Researcher: The target is the magnesium and cobalt transport protein CorA from Bacillota: MNIRIKKSRDADKRKTIWLPMEEDKLEEISNELGIEMTTEPNAYIDGSMDERFSKIFGYRDVNIDELNYLMKRLDSFDSREIGKFYATIFGEKLEKMDDLINLTFNMHCYSLVNNFSDLDKLGKDLYLTEKG

The starting nanobody, numbered sequentially, is: QVQLQESGGGLVQAGGSLRLSCTASGRTSSLYVMGWFRQAPGKDREFVAAIRLRFGSSDNAGSVKGRFTISRDNAKNTVYLQMNSLKPEDTAVYYCAAEGLFYTANPEWYEYWGQGTQVTVSS

Structure prediction before any mutation:
Amino acid sequence: MNIRIKKSRDADKRKTIWLPMEEDKLEEISNELGIEMTTEPNAYIDGSMDERFSKIFGYRDVNIDELNYLMKRLDSFDSREIGKFYATIFGEKLEKMDDLINLTFNMHCYSLVNNFSDLDKLGKDLYLTEKG
Amino acid sequence: QVQLQESGGGLVQAGGSLRLSCTASGRTSSLYVMGWFRQAPGKDREFVAAIRLRFGSSDNAGSVKGRFTISRDNAKNTVYLQMNSLKPEDTAVYYCAAEGLFYTANPEWYEYWGQGTQVTVSS
């Protein structure tokens, strides 16, 4: 996943990175950007070349270590699973990183029955955008 | 499997100091983070401190910042919690915890737990 990262919303310095990455590389980039590796939100997502990601996740405070772990989880998903992941986030209005990571372990627990038309359309749009 | 064993708890007067230890045994090479949580009677388990074992970066809850210091000795598979300027509100059972995958203050993500050690701070 191609992601623009800053230390904070107000920071001038930014870097476009590819996640997931190895912890040594993440440490190196974090030091370059002045990001302290805490358990609190410590970085800001300033968009992505992936419009699907930007639409769902862009422009928010995150913990960069947690974000990297989420990306490791998603790296094992096929395109159908990715589409379902994004559609479920939209339909269930999941925002917290803990809930997003938990969803990657519980994909089988969700159905697109409620708001089926909206969730199905979102999933298809995001899927077609990635293939495009 | 990983087993965690805490030690160093006890009774101390307010303003005093204690040092807690937690030694990990078993498949310890898989661990990313170790930390300390505490639970006072009738309250939820709360984050105290955590340290990334490989990188040494640490974090503390706001309520203990400047008073408690987490540290590590990787050769002994041990982490320490140095508790200074203790207050009666620090009275709790202190738990060591470990996680293999990511750095978090949320106790729900920690896979391995010690049995806990009582810390009682008298006024």
């Amino acid at each position: 996943m191609n992601i623009r990262i800053k230390k904070s919303r107000d920071a001038d310095k930014r870097k476009t990175i590819w996640l997931p990455m190895e912890e040594d590389k993440l440490e190196e980039i974090s030091n370059e950007l002045g990001i302290e590796m805490t358990t609190e939100p410590n970085a800001y997502i300033d968009g992505s070349m992936d419009e699907r990601f930007s639409k769902i996740f862009g422009y928010r405070d995150v913990n960069i270590d947690e974000l990297n772990y989420l990306m490791k989880r998603l790296d094992s998903f096929d395109s159908r699973e990715i589409g379902k992941f994004y559609a479920t986030i939209f339909g269930e209005k999941l925002e917290k990183m803990d809930d997003l990571i938990n969803l990657t372990f519980n994909m089988h627990c969700y159905s697109l029955v409620n708001n089926f038309s909206d969730l199905d359309k979102l999933g298809k749009d995001l899927y077609l955008t990635e293939k495009g | 499997q990983v087993q965690l064993q805490e030690s160093g708890g006890g009774l101390v007067q307010a303003g005093g100091s204690l040092r807690l230890s937690c030694t990990a045994s078993g498949r310890t090479s898989s661990l990313y983070v170790m930390g300390w949580f505490r639970q006072a009677p009738g309250k939820d388990r709360e984050f105290v401190a955590a340290i990334r074992l490989r990188f040494g970066s640490s974090d503390n809850a706001g309520s203990v910042k400047g008073r408690f210091t987490i540290s590590r000795d990787n050769a002994k598979n041990t982490v320490y919690l140095q508790m200074n300027s203790l207050k009666p509100e620090d009275t709790a059972v202190y738990y060591c915890a470990a996680e293999g995958l990511f750095y978090t203050a949320n106790p729900e993500w920690y896979e391995y737990w010690g049995q806990g050690t009582q810390v009682t701070v008298s006024s």

Modeller: All structures and binding outcomes here are predicted rather than measured.

Researcher: How does R54K/F55Y change binding?

Modeller: It boosts predicted binding and becomes the working design. In CDR2, Lys54 keeps arginine's salt bridge to target Asp24. Tyr55 still lies against target Glu23 and Glu27 but adds hydrogen bonds to Asp24, while binder Tyr103 gains packing against target Asp65. The new hydroxyl plausibly helps, though neither edit is isolated.

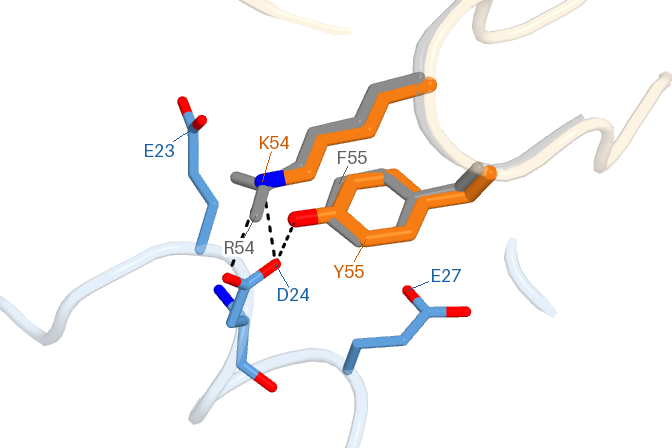
R54K/F55Y beside target Glu23, Asp24 and Glu27, with old side chains gray, new ones orange and target residues blue. Dashes in these pictures mark polar contacts in a single prediction; only those that persist from model to model count as bonds in the text.

Researcher: Will D59N/N106W let the binder engage more strongly?

Modeller: No, far less strongly in the prediction, with no reliable placement. Binder Asp59 normally hydrogen-bonds to target Thr39, and binder Asn106 to target Asp98. Removing a charge and introducing a bulky ring may disrupt those pairings.

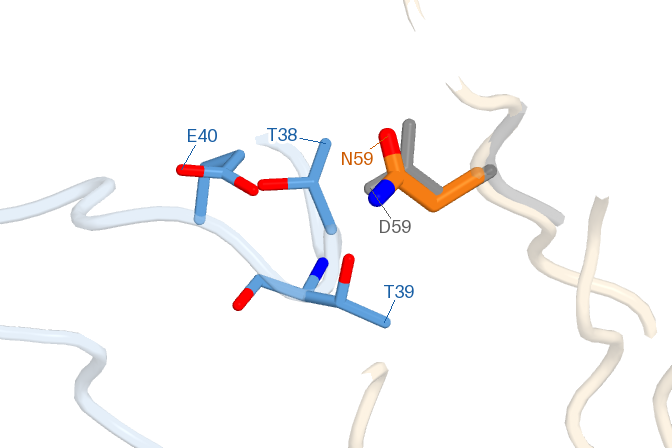
D59N overlaid on the working design's pose, near target Thr38, Thr39 and Glu40.

Researcher: Is Y32H/R52M/D59I stronger or weaker than the working design?

Modeller: Far weaker, as modelled, and its position is uncertain. Methionine cannot reproduce Arg52's salt bridge to target Glu27, nor isoleucine Asp59's hydrogen bonds to target Thr39. The shorter histidine may also miss target Asp65, Tyr32's hydrogen-bond partner.

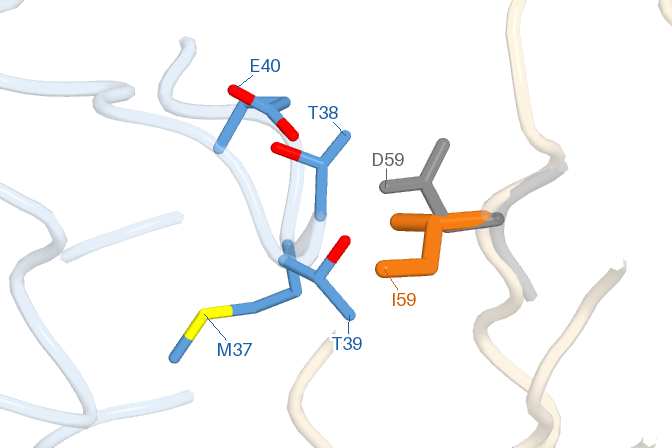
D59I overlaid on the working design's pose, beside target Met37 through Glu40.

Researcher: In what direction, if any, does R52G/Y103R move binding?

Modeller: Sharply downward in the prediction, with no dependable binding mode. Glycine removes the side chain reaching target Glu27 and Met37. Arginine puts a flexible charge where Tyr103's ring meets target Met37, Thr38, Thr39 and Asp65, possibly spoiling that fit.

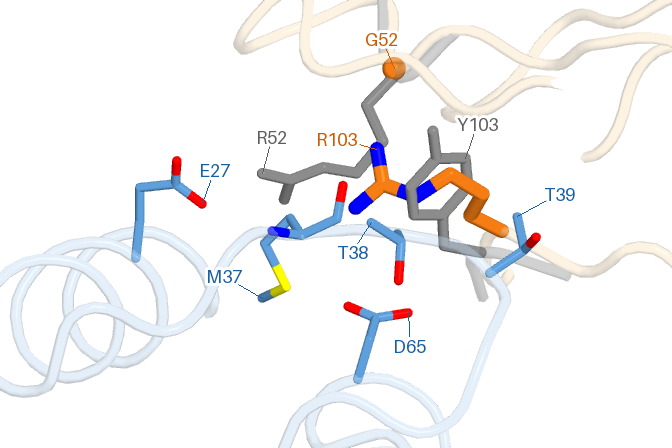
R52G/Y103R overlaid on the working design's pose, near target Glu27, Met37 and Asp65.

Researcher: Is S57E/Y103K/N106E better, worse or a tie?

Modeller: Much worse computationally, and its contacts cannot be trusted. Binder Ser57 only grazes target Met37, so has little contact to lose. Lys103 sacrifices the ring, and Glu106 may repel target Asp98, which asparagine hydrogen-bonds to.

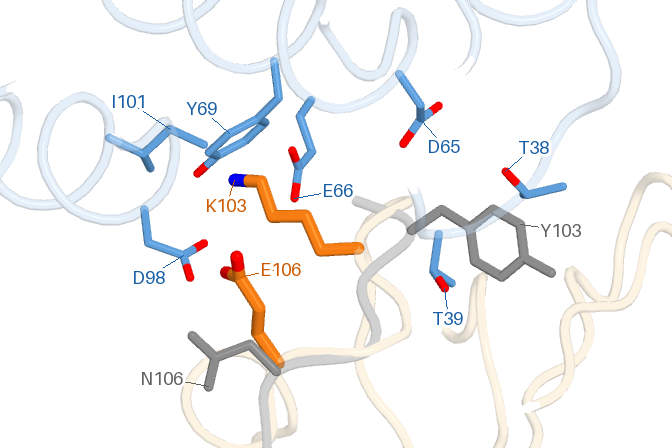
Y103K/N106E overlaid on the working design's pose, near target Thr39, Asp65 and Asp98.

Researcher: What does Y55H/S57I do to binding?

Modeller: It severely erodes predicted binding, leaving the arrangement unresolved. Histidine may be too short to preserve Tyr55's hydrogen bonds to target Asp24, while isoleucine adds bulk near target Met37.

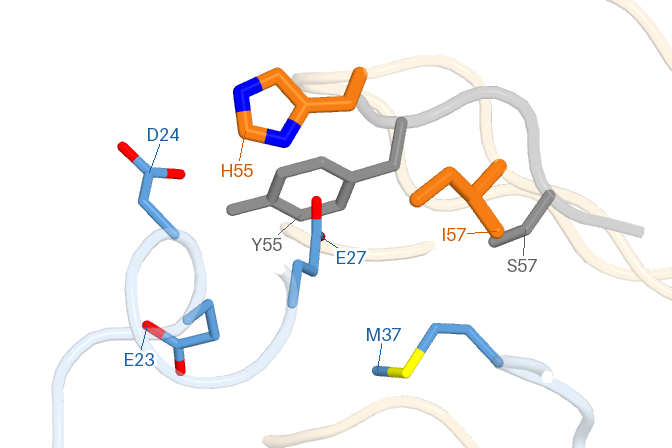
Y55H/S57I beside target Glu23, Asp24, Glu27 and Met37.

Researcher: Will Y55H/A105T strengthen engagement?

Modeller: No, expected binding is far weaker, without a convincing placement. Threonine could crowd target Thr39, which binder Ala105 touches. Both His55 variants fare badly, suggesting tyrosine suits the acidic helix better, although each carries another edit.

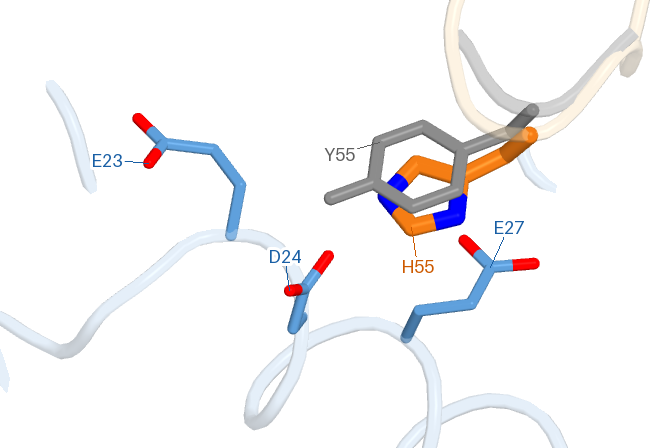
Y55H beside target Glu23, Asp24 and Glu27.

Researcher: Is S57T/F102L a stronger or weaker binder?

Modeller: Much weaker, by prediction. Thr57, like serine, only brushes target Met37. Leu102 retains target Glu66 and Tyr69 but loses phenylalanine's contact with Ile101. Binder Tyr103 also lets go of target Asp65, and binder Ala105 of target Thr39, so the larger ring may brace CDR3.

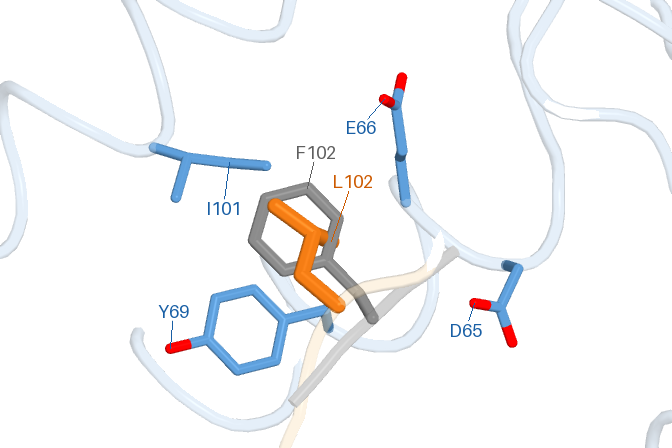
F102L among target Asp65, Glu66, Tyr69 and Ile101.

Researcher: Which way, if any, does L101F/Y103K move binding?

Modeller: Steeply downward, as computed, with no trustworthy orientation. Phenylalanine might preserve Leu101's contact with target Tyr69, but lysine again replaces the ring beside target Met37 through Thr39. Positive charge may be unwelcome there despite nearby Asp65.

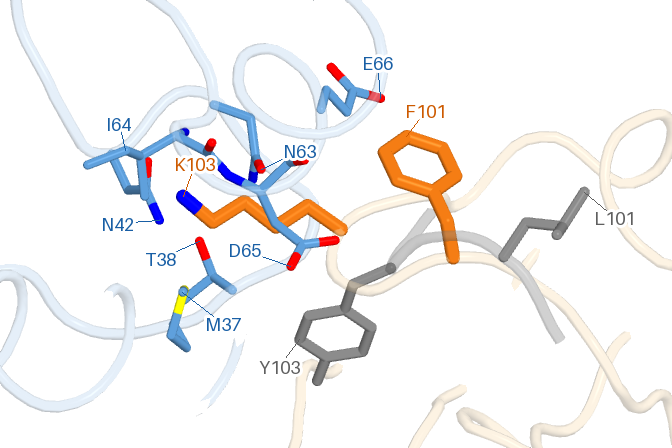
L101F/Y103K overlaid on the working design's pose, near target Met37, Thr38 and Asp65.

Researcher: Would you call R52Y/Y103V better, worse or a tie?

Modeller: Far worse in the model, and too uncertain to place. Tyr52 lacks the charge that pairs with target Glu27, and the short, branched Val103 may underfill the space beside target Thr38 and Thr39.

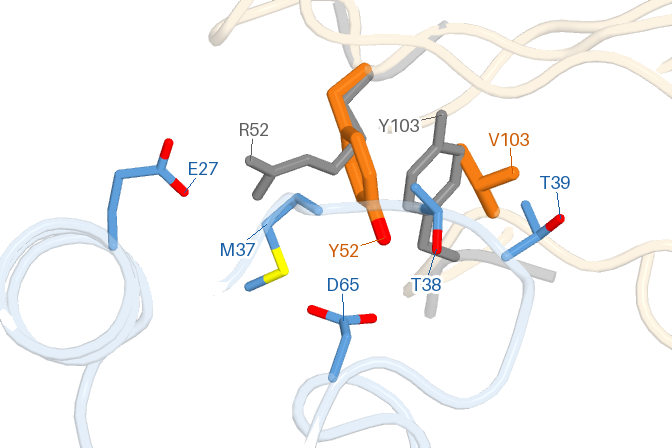
R52Y/Y103V overlaid on the working design's pose, near target Glu27, Thr38 and Thr39.

Researcher: How does V33T/Y103L affect binding?

Modeller: It boosts predicted binding, and both edits join the working design. Leu103 gives up packing against target Met37 and Asp65 but keeps Thr38, Thr39 and its backbone hydrogen bond to Asp65, so a ring appears dispensable. Binder position 33 makes no lasting contact either way.

Elsewhere, target Glu23 gains a salt bridge from binder Arg52 and contact with binder Lys54. Binder Phe102 reaches target Asp65, while binder Tyr55 loses its bond to target Asp24's backbone. This resettling may explain the gain.

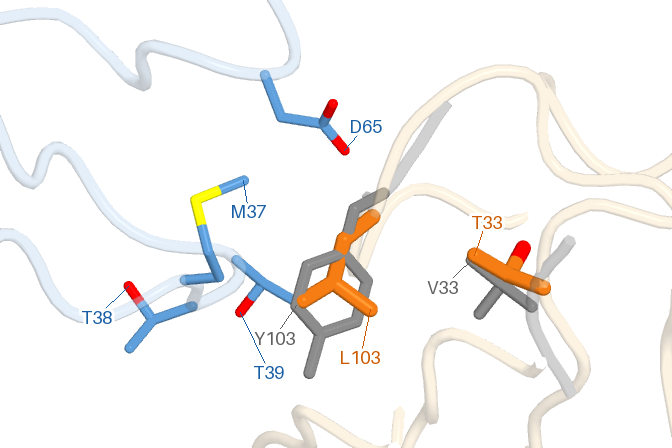
V33T/Y103L with target Met37, Thr38, Thr39 and Asp65.

Researcher: Will L101Y/A105S/P107A make the binder hold more strongly?

Modeller: Yes, according to the prediction, and all three carry forward. Tyr101 meets target Tyr69 as leucine does, Ser105 stays against target Thr39, and binder position 107 has no persistent contact. Aromatic pairing or altered loop flexibility could help, but the unchanged contacts don't explain the result.

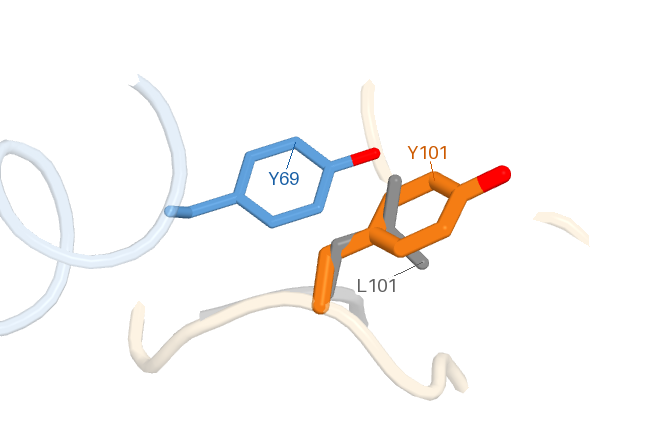
L101Y beside target Tyr69.

Researcher: Is E99N/S105A stronger or weaker than that working design?

Modeller: Stronger, as modelled, so it takes over. Restored Ala105 touches target Thr39 just as serine does, and neither residue at binder position 99 steadily contacts the target. Shedding negative charge may suit this acidic surface, but that is an inference.

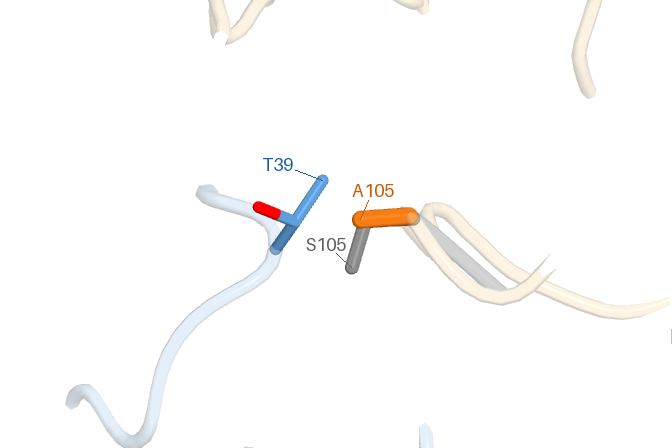
S105A beside target Thr39.

Researcher: Where, if anywhere, does R52I/K54Q/Y101V move binding?

Modeller: Far downward in the prediction. Ile52 keeps target Met37 but forfeits the salt bridges to Glu23 and Glu27, and Gln54 loses the bridge to target Asp24. Val101 still touches target Tyr69. Binder Tyr55 gains hydrogen bonds to the target backbone, apparently too little to replace the charge pairing.

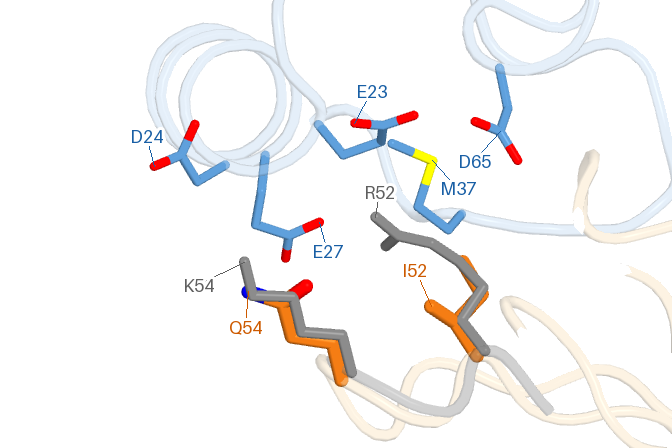
R52I/K54Q near target Glu23, Asp24, Glu27 and Met37.

Researcher: Better, worse or a tie for S57M/W109A?

Modeller: Much worse, by prediction, with no credible docking. Alanine removes the indole that hydrogen-bonds to target Asp98 and rests against Ile101, Asn102 and Phe105. That probably matters more than replacing the peripheral binder Ser57, though the effects aren't separated.

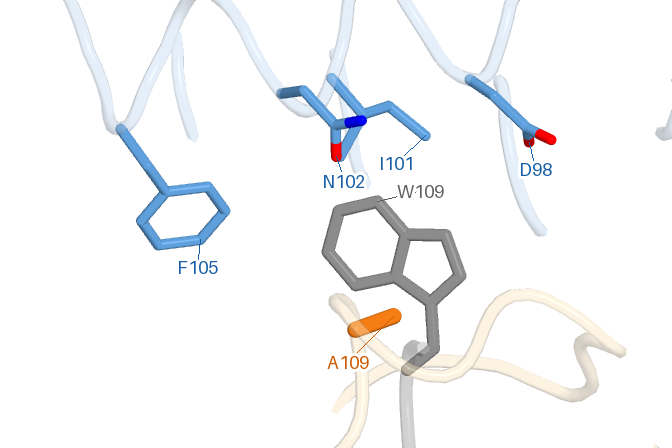
W109A beside target Asp98, Ile101, Asn102 and Phe105.

Researcher: How does Y101F/A105P change binding?

Modeller: It erodes predicted binding. Phe101 still meets target Tyr69 and Pro105 target Thr39, so the contacts offer no explanation. The missing hydroxyl or proline's backbone constraint could be responsible.

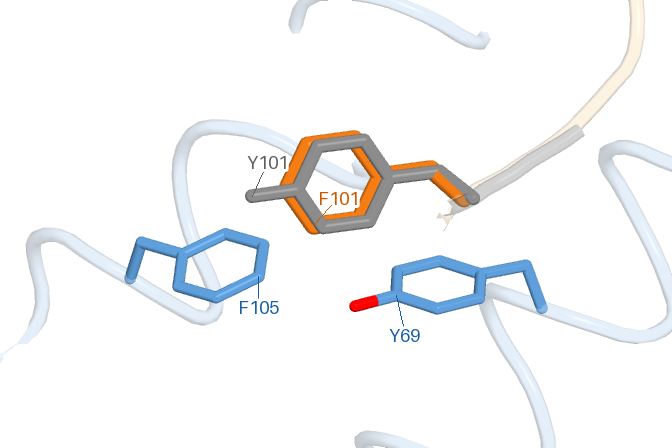
Y101F beside target Tyr69 and Phe105.

Researcher: Will Y32R/K54Y/S58K let the binder engage more strongly?

Modeller: No, computed binding is far weaker. Arg32 gains a salt bridge to target Glu23 but abandons Asp65 and approaches the like-charged Lys72. Tyr54 loses the bridge to target Asp24, and Lys58 merely skims target Met37. Binder Ser57 gains a hydrogen bond to target Glu27, but binder Tyr55 and Arg52 lose, respectively, their Asp24 bond and Met37 contact. Charge seems to need precise placement.

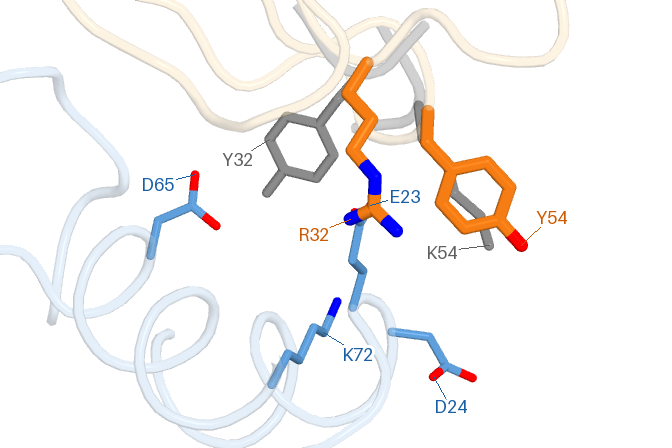
Y32R/K54Y near target Glu23, Asp24, Asp65 and Lys72.

Researcher: Which design is best overall?

Modeller: The working design carrying V33T/R54K/F55Y/E99N/L101Y/Y103L/P107A, with a confidently modelled interface and far better predicted binding than the start: QVQLQESGGGLVQAGGSLRLSCTASGRTSSLYTMGWFRQAPGKDREFVAAIRLKYGSSDNAGSVKGRFTISRDNAKNTVYLQMNSLKPEDTAVYYCAANGYFLTANAEWYEYWGQGTQVTVSS

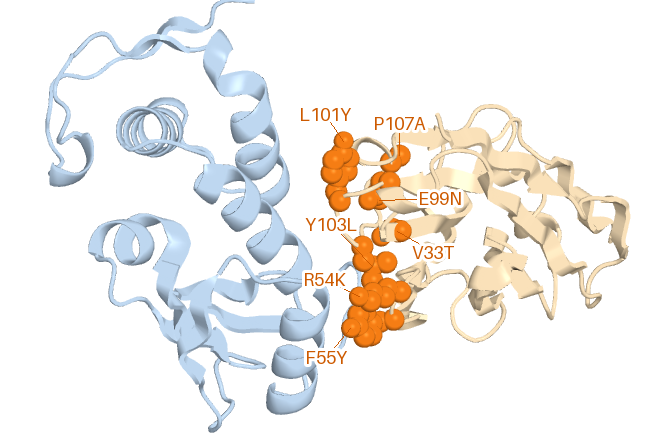
The final complex, with the target pale blue, the binder pale orange and side chains differing from the start as orange spheres.

Researcher: What does this target want from a binder?

Modeller: The predictions favor positive side chains at binder positions 52 and 54, plus tyrosine at 55, facing target Glu23, Asp24 and Glu27. They favor hydrogen bonding from binder Tyr32, Asp59 and Asn106 to target Asp65, Thr39 and Asp98, respectively.

In CDR3, they favor aromatic Tyr101, Phe102 and Trp109 against the target helices bearing Tyr69 and Ile101, with hydrophobic Leu103 and small Ala105 against the target's Thr39 loop.

They argue against neutralizing binder Arg52 or Asp59, shrinking the rings at 55, 102 or 109, and placing positive charge at 32 or 103. Because every variant combines edits, each single-position preference remains an inference.